Minibinder design against an Mrr domain protein

The target is a protein containing a type IV restriction endonuclease Mrr domain. Its binding site combines a strand edge, the largely hydrophobic face of a nearby helix and an extended N-terminal loop, with charged residues around them.

Target sequence: MENISLIKNSKRIKQSMDFTSVQNRAIHPSDIDGILEFDDKYLFIIEMKFFGTNIPTGQKLVLQRIIDAWQETKRIGAIFKVEHKFTDDNIDVPLNLCFVTKIYSNKKWTKIKPQPFVKYLNRVGKKHKIYKCKF

Starting minibinder, 70 residues: GRSEIYRDPIAAIIRARINSDYFSFRFIADGESFEFVYKADADSSLSLAELFVEALRLAFREFKREFRRR

Structure prediction before any mutation:
Amino acid sequence: MENISLIKNSKRIKQSMDFTSVQNRAIHPSDIDGILEFDDKYLFIIEMKFFGTNIPTGQKLVLQRIIDAWQETKRIGAIFKVEHKFTDDNIDVPLNLCFVTKIYSNKKWTKIKPQPFVKYLNRVGKKHKIYKCKF
Amino acid sequence: GRSEIYRDPIAAIIRARINSDYFSFRFIADGESFEFVYKADADSSLSLAELFVEALRLAFREFKREFRRR
Repeated sequence: MENISLIKNSKRIKQSMDFTSVQNRAIHPSDIDGILEFDDKYLFIIEMKFFGTNIPTGQKLVLQRIIDAWQETKRIGAIFKVEHKFTDDNIDVPLNLCFVTKIYSNKKWTKIKPQPFVKYLNRVGKKHKIYKCKF
Repeated sequence: GRSEIYRDPIAAIIRARINSDYFSFRFIADGESFEFVYKADADSSLSLAELFVEALRLAFREFKREFRRR
């Protein structure tokens, strides 16, 4: 039984409403900006913050519940908190210049020694034998 | 393999929005934007997070299907 139904499918920019011109950092509190999925088995939420910035408590709880629900289906999921030092918050930050500093999985946040995120992600791909998780 | 014309991209959602009765997912691949909007069944016994995960799985699957058909 389907609990979810598709009500819109659009692959044209005109129909997808271009949010670039109307985006405002202060206006979109419930958005998730980065999700990687592999083989309907691995789900990685990427939460990017300027160095030393915490994930707001409300957003943090939403992300946790999503990963918990994913993992209850016997799948592997994580939230990667990544940090960067770019001071111009109007530019896109390349993920290969970010450092992963905290990981949420199995209902627990783990602080780790900061390390380059893309290299860390490559090690996760190797550990779990995720062929497409290689950068 | 390498003989396939269409390969699954590494799908990245650049925007996911959660509302009480619908979920919106926007994908970017090869300079094109894809958007899928899903409505939650009002009679579902699943939590909002569980419904979101189901919608997310359907969205990734539908995106990969659409991308492969090109």

The binder presents three strands, a helix and several loops to this site. Every structure and binding outcome described here is computed rather than measured. Each round mutates the best design so far, called the template. Target residues are always identified as the target's, and all others belong to the binder.

Round 1 makes L56Y in the helix, where the leucine rests against target L43. The mutant is predicted to bind more weakly, so the leucine stays. No reliable bound arrangement emerges, leaving no new contacts to examine. One possibility is that the larger, more polar tyrosine fits poorly in a space suited to leucine.

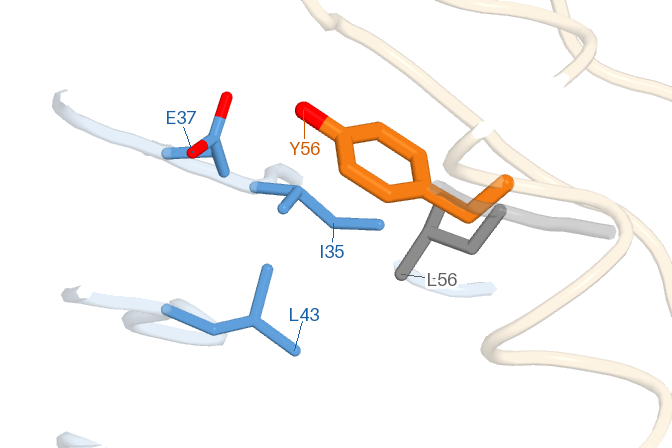
L56Y beside target I35, E37 and L43, with the old side chain in gray, the new one in orange and target residues in blue. The close-ups each come from a single predicted structure, whose polar contacts are dashed; the description keeps to bonds found in a majority of the models.

Round 2 introduces E4L at a loop position with no consistent target contact. Predicted binding is tighter, and this design becomes the template. The leucine makes no lasting contact either, but the binder shifts, losing backbone hydrogen bonds to target I7 and S10 and the contact between F23 and target I4. These changes do not explain the gain.

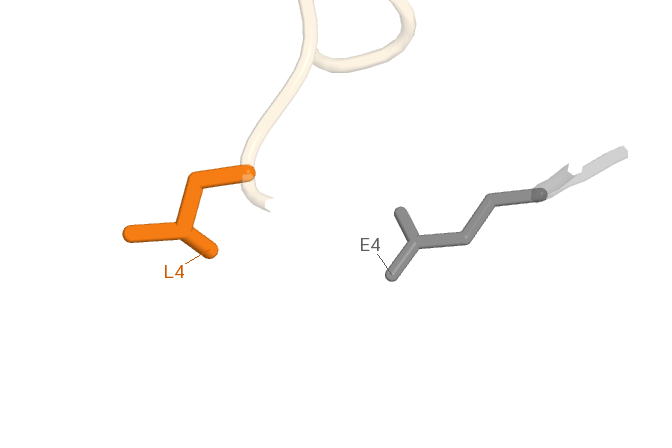
E4L, with the old binder overlaid on the new pose and no target residue near enough to draw.

Round 3 tests S20P, in a loop where the serine has no regular partner on the target. Predicted binding is about the same, and the template is kept. The proline meets target I27, and in the shifted pose I18 forms a backbone hydrogen bond with target S30. Added contacts evidently need not bring a net benefit.

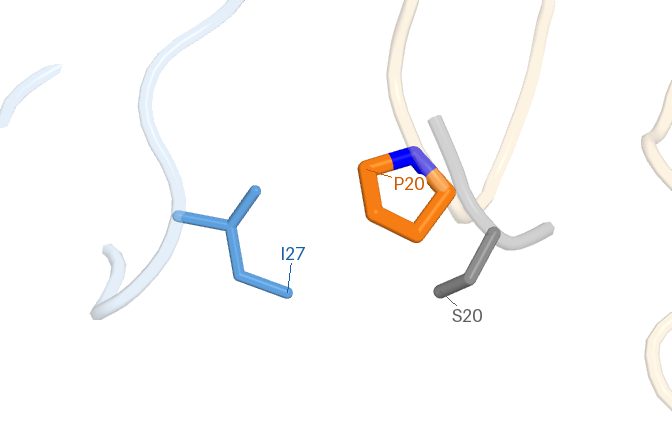
S20P and target I27.

Round 4 makes I5F, at another loop residue without a steady hold on the target. The design is predicted to bind more tightly and replaces the template. The phenylalanine also stays out of the interface, while the pose adjusts and I18 bonds to the backbone of target S30. That bond came without a gain in round 3, so an indirect effect on the binder's own structure may be involved.

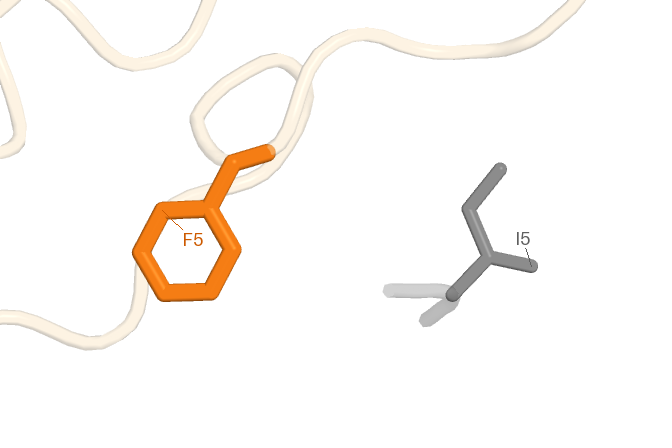
I5F, with the old binder superimposed on the new pose and no target residue in range.

Round 5 pairs I10D with F60K. Loop residue I10 lies against target F38 and F135, and helix residue F60 against target I35 and E37. Together the mutations are predicted to tighten binding, and both are carried forward. D10 forms a salt bridge with target K132, although it also approaches the like charge of target D39. K60 forms a salt bridge with target E37 and a hydrogen bond to its backbone. As the pose shifts, I14 takes over from I13 in pairing with target I35. Charge complementarity is a plausible reason for the gain, but neither mutation can be credited alone.

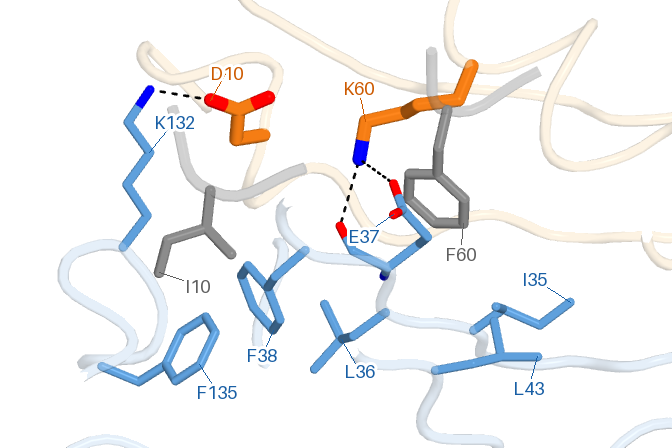
I10D and F60K among target I35, E37, F38, K132 and F135.

Round 6 combines S20P, S24R and E66D. Of the original residues, only E66 in the helix has a steady contact, a hydrogen bond to target N9. The prediction is essentially unchanged, and none is adopted. The shorter aspartate preserves that bond, while P20 and R24 find no stable partner. I18 gains a contact with target V62, to no apparent advantage.

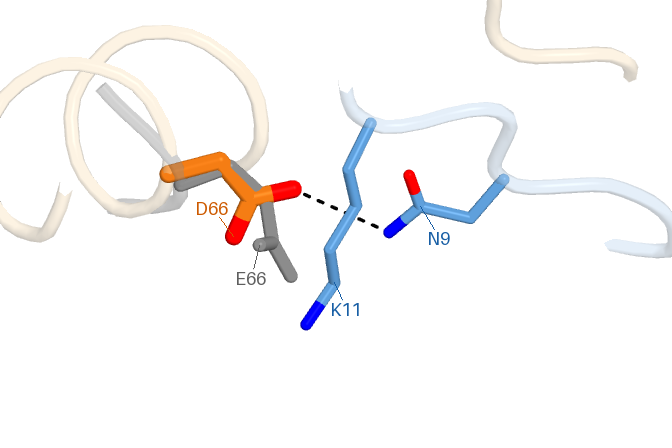
E66D near target N9 and K11.

Round 7 makes A16T, K39E and S44T. In the first strand, A16 sits against target I32 and shares a backbone hydrogen bond with it. In the third, K39 pairs with the backbone of target S5 and touches target I7, while loop residue S44 hydrogen bonds to target N3. This design is predicted to bind far more weakly and is dropped. T16 retains the alanine's contacts, but E39 moves its backbone pairing to target N3 and T44 loses its bond. Crowding at position 16 or altered pairing along the target's N-terminal loop could be responsible.

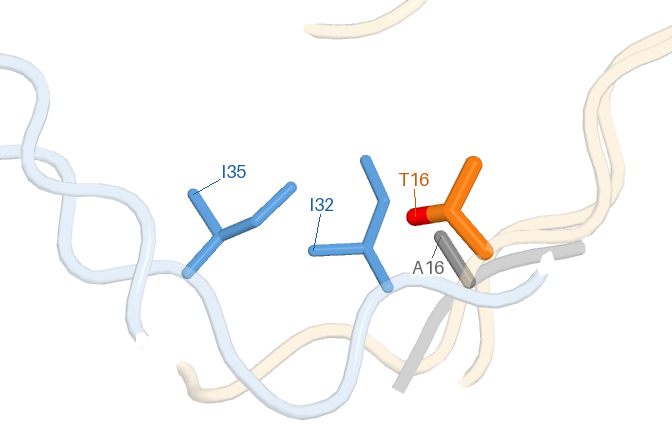
A16T beside target I32 and I35.

Round 8 tries F36Y in the third strand, where the phenylalanine contacts target L6 and N9. The mutant is predicted to bind about as tightly as the template, which stands. The tyrosine holds neither contact steadily, suggesting that this ring's packing contributes little.

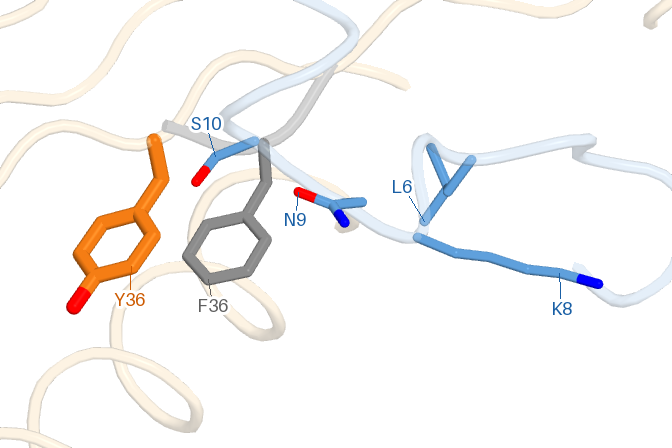
F36Y with target L6, K8, N9 and S10.

Round 9 makes A16P alone, replacing the alanine paired with target I32. Much weaker binding is predicted, and alanine is retained. The proline still shows a backbone bond and packing with target I32 and also reaches target I35, but the binder shifts and loses contacts with target M17 and K11. The ring's added bulk may be hard to accommodate. Proline also lacks an amide hydrogen and generally suits strands poorly.

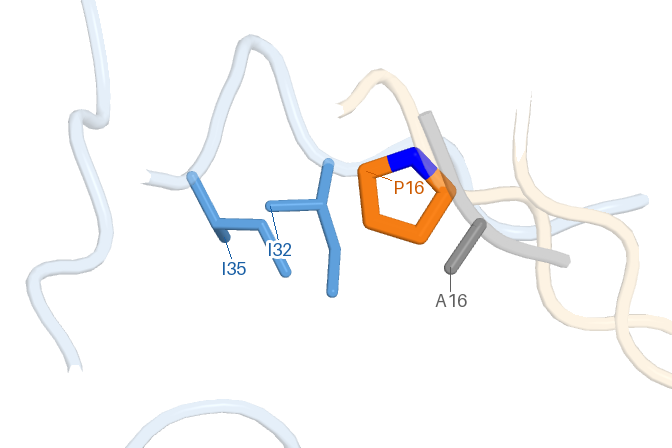
A16P next to target I32 and I35.

Round 10 introduces S3A in the binder's N-terminal loop, where the serine makes no persistent contact. Predicted binding holds level, so the template does not change. The alanine is similarly unengaged, and the serine hydroxyl appears to matter little.

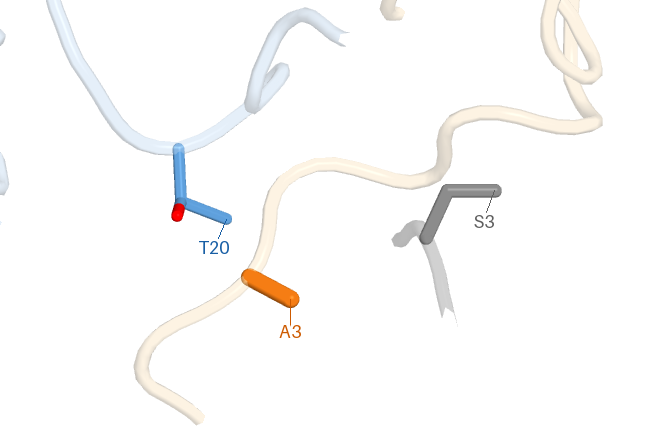
S3A near target T20, with the old binder overlaid on the new pose.

Round 11 brings together A11W, I13Y and S33L. Loop residue A11 only grazes target L36, F38, K132 and F135, I13 touches target F19, and S33 in the third strand pairs with the backbone of target R12. The combination is predicted to bind far more weakly and is set aside. W11 lies against target K132 and K134, and Y13 against target G34, each adding a hydrogen bond to the target backbone. However, L33 loses the backbone pairing, and contacts with target M17 and K11 disappear. Those losses may outweigh what the rings add, though the three effects cannot be separated.

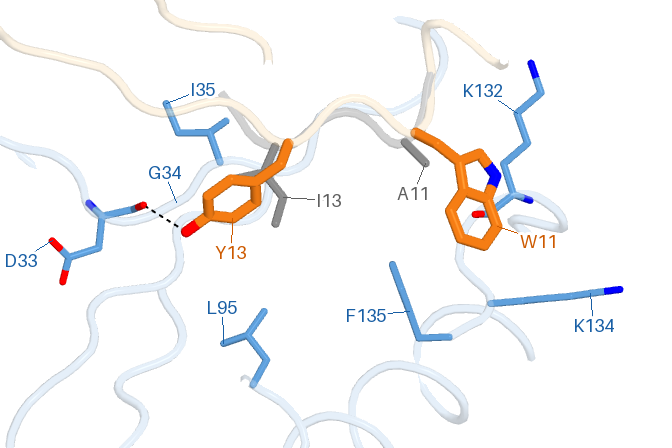
I13Y and A11W among target D33, G34, K132, K134 and F135.

Round 12 tests K39I alone, at the lysine that pairs with target S5 and leans on target I7. Binding is predicted to weaken, and the lysine stays. Like glutamate in round 7, isoleucine pairs with target N3 instead, and F23 again loses target I4. Since two very different replacements accompany the same rearrangement, the lysine probably helps align this strand.

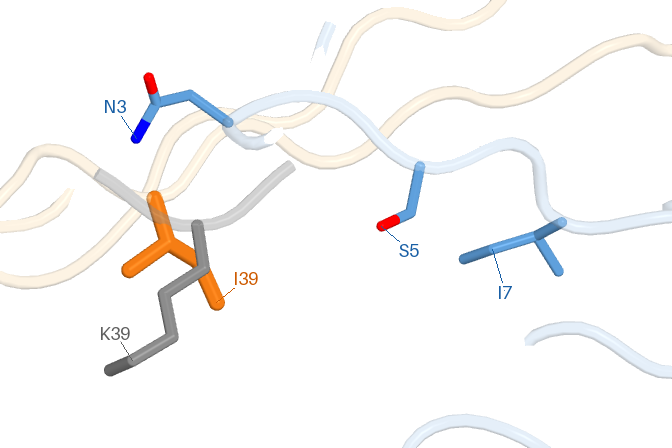
K39I alongside target N3, S5 and I7.

Round 13 changes the helix with L51Q, V53I and R69S. L51 touches target N3, V53 sits against target A69 and W70, and R69 has no steady partner. The design is predicted to bind more tightly, and all three mutations enter the template. I53 keeps the valine's partners, while Q51 and S69 make no consistent contact. In the adjusted pose, I18 reaches target V62 and D10 is no longer close to target D39. Fuller hydrophobic packing and less charge repulsion could both help, but no single mutation is isolated.

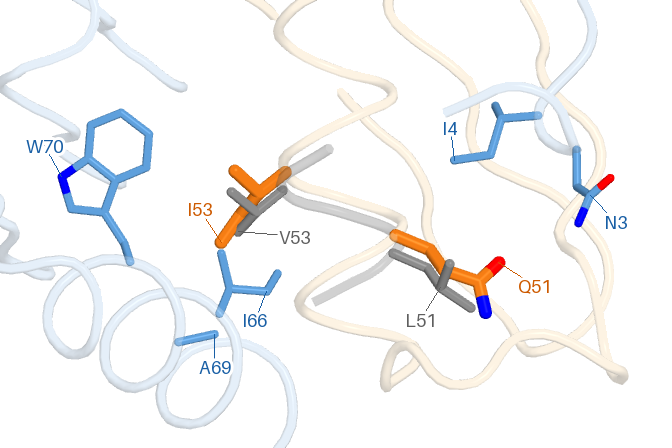
V53I and L51Q with target N3, I4, I66, A69 and W70.

Round 14 couples A16L with E54M. A16 still pairs with target I32, whereas E54 in the helix has no regular contact. Predicted binding is much weaker, and neither is kept. L16 touches target I35 but loses both its packing and its backbone bond with target I32, which F52 also ceases to touch. M54 merely brushes target E2 and I4. The leucine may push the strand out of place, although a contribution from methionine cannot be excluded.

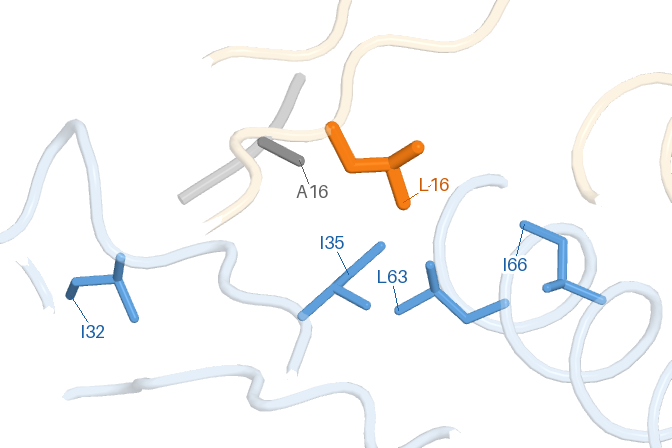
A16L among target I32, I35, L63 and I66.

Round 15 makes Y22I in the second strand, where the tyrosine lies against target F19 and Q23 and hydrogen bonds to the latter. Little change in binding is predicted, and the template remains. The isoleucine only skims target V22, and I18 loses target V62. R17 and N19 gain contacts with target P29, which may compensate.

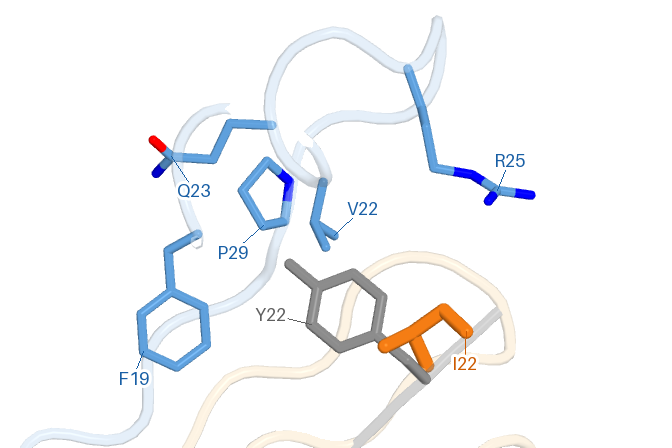
Y22I near target F19, V22, Q23 and P29.

Round 16 combines R15K, D21G and F36Y. R15 forms a salt bridge with target D92, D21 forms one with target R25 and touches target V22, and F36 contacts target L6. The variant is predicted to bind about as well as the template and is not adopted. K15 hydrogen bonds to the backbone of target D33, G21 has no steady contact, and Y36 scarcely reaches target I7. Both salt bridges go, as does that between D8 and target K132. They may be dispensable, or offset by new packing against target P29.

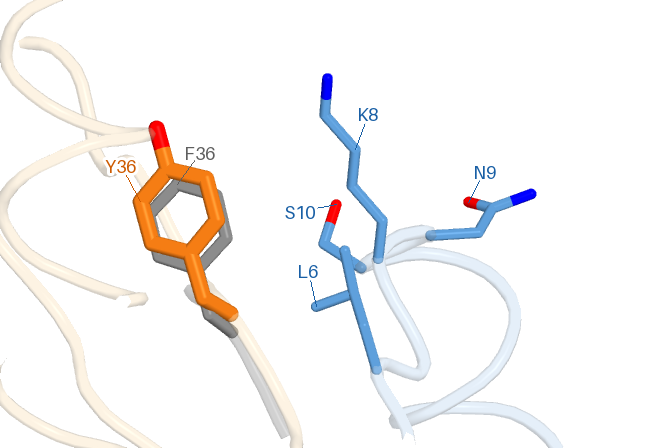
F36Y beside target L6, K8, N9 and S10.

Round 17 introduces A16R alone, at the alanine that rests on target I32 and bonds to its backbone. The mutant is predicted to bind far more weakly and is discarded. The arginine gains salt bridges with target D33 and E47 and touches target I35, but the pose moves and the pairing with target I32 is lost. As with the other replacements here, limited room is the likely problem, and favorable charges do not appear to make up for it.

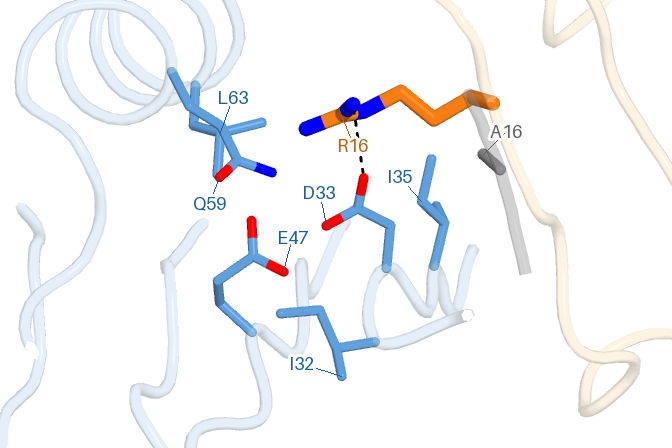
A16R with target I32, D33, I35 and E47.

Round 18 makes K39L, L46V and F52L. In this template K39 only lightly touches target N3, I4 and S5, loop residue L46 has no steady contact, and helix residue F52 nestles against target I32, I35 and I66. Far weaker binding is predicted, so the template stands. L39 and V46 make no consistent contact, L52 reaches only target I66, and D8 loses its salt bridge. Removing a ring that spans the target's strand and helix is a plausible cause, but replacing K39 was also unfavorable by itself in round 12.

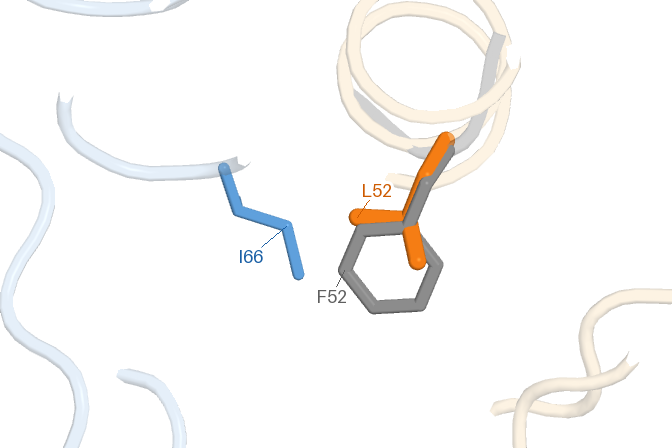
F52L and target I66, with the old binder superimposed on the new pose.

The best design is the one from round 13, carrying E4L, I5F, I10D, L51Q, V53I, F60K and R69S. It is predicted to bind far more tightly than the starting binder, and its interface is modelled with confidence.

Final sequence: GRSLFYRDPDAAIIRARINSDYFSFRFIADGESFEFVYKADADSSLSLAEQFIEALRLAKREFKREFRSR

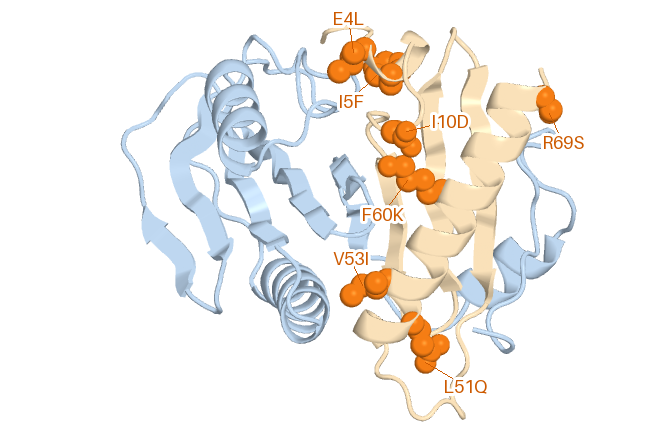
The final complex, with the target in pale blue, the binder in pale orange and side chains that differ from the start as orange spheres.

The predictions favor a binder whose first strand pairs with the target backbone, through I14, A16 and I18 opposite target I35, I32 and S30. Beside it they favor a hydrophobic helix face, with aromatic F52 spanning target I32, I35 and I66, and aliphatic I53 against target A69 and W70. The third strand adds packing along the target's N-terminal loop. An acid at position 10 facing target K132 and a base at 60 facing target E37 are favored as a pair. Leucine at 4 and phenylalanine at 5 also help, for reasons the contacts leave unclear, while positions 3, 20, 22 and 36 tolerate the changes tried.

The clearest predicted preference is for a small residue, alanine, at position 16: every design with something larger there is predicted to bind far more weakly. The predictions also argue against tyrosine at 56 and against replacing K39. Less certainly, because those mutations came with others, they disfavor shrinking F52, placing bulky rings at 11 and 13, and disturbing the backbone pairing at 33.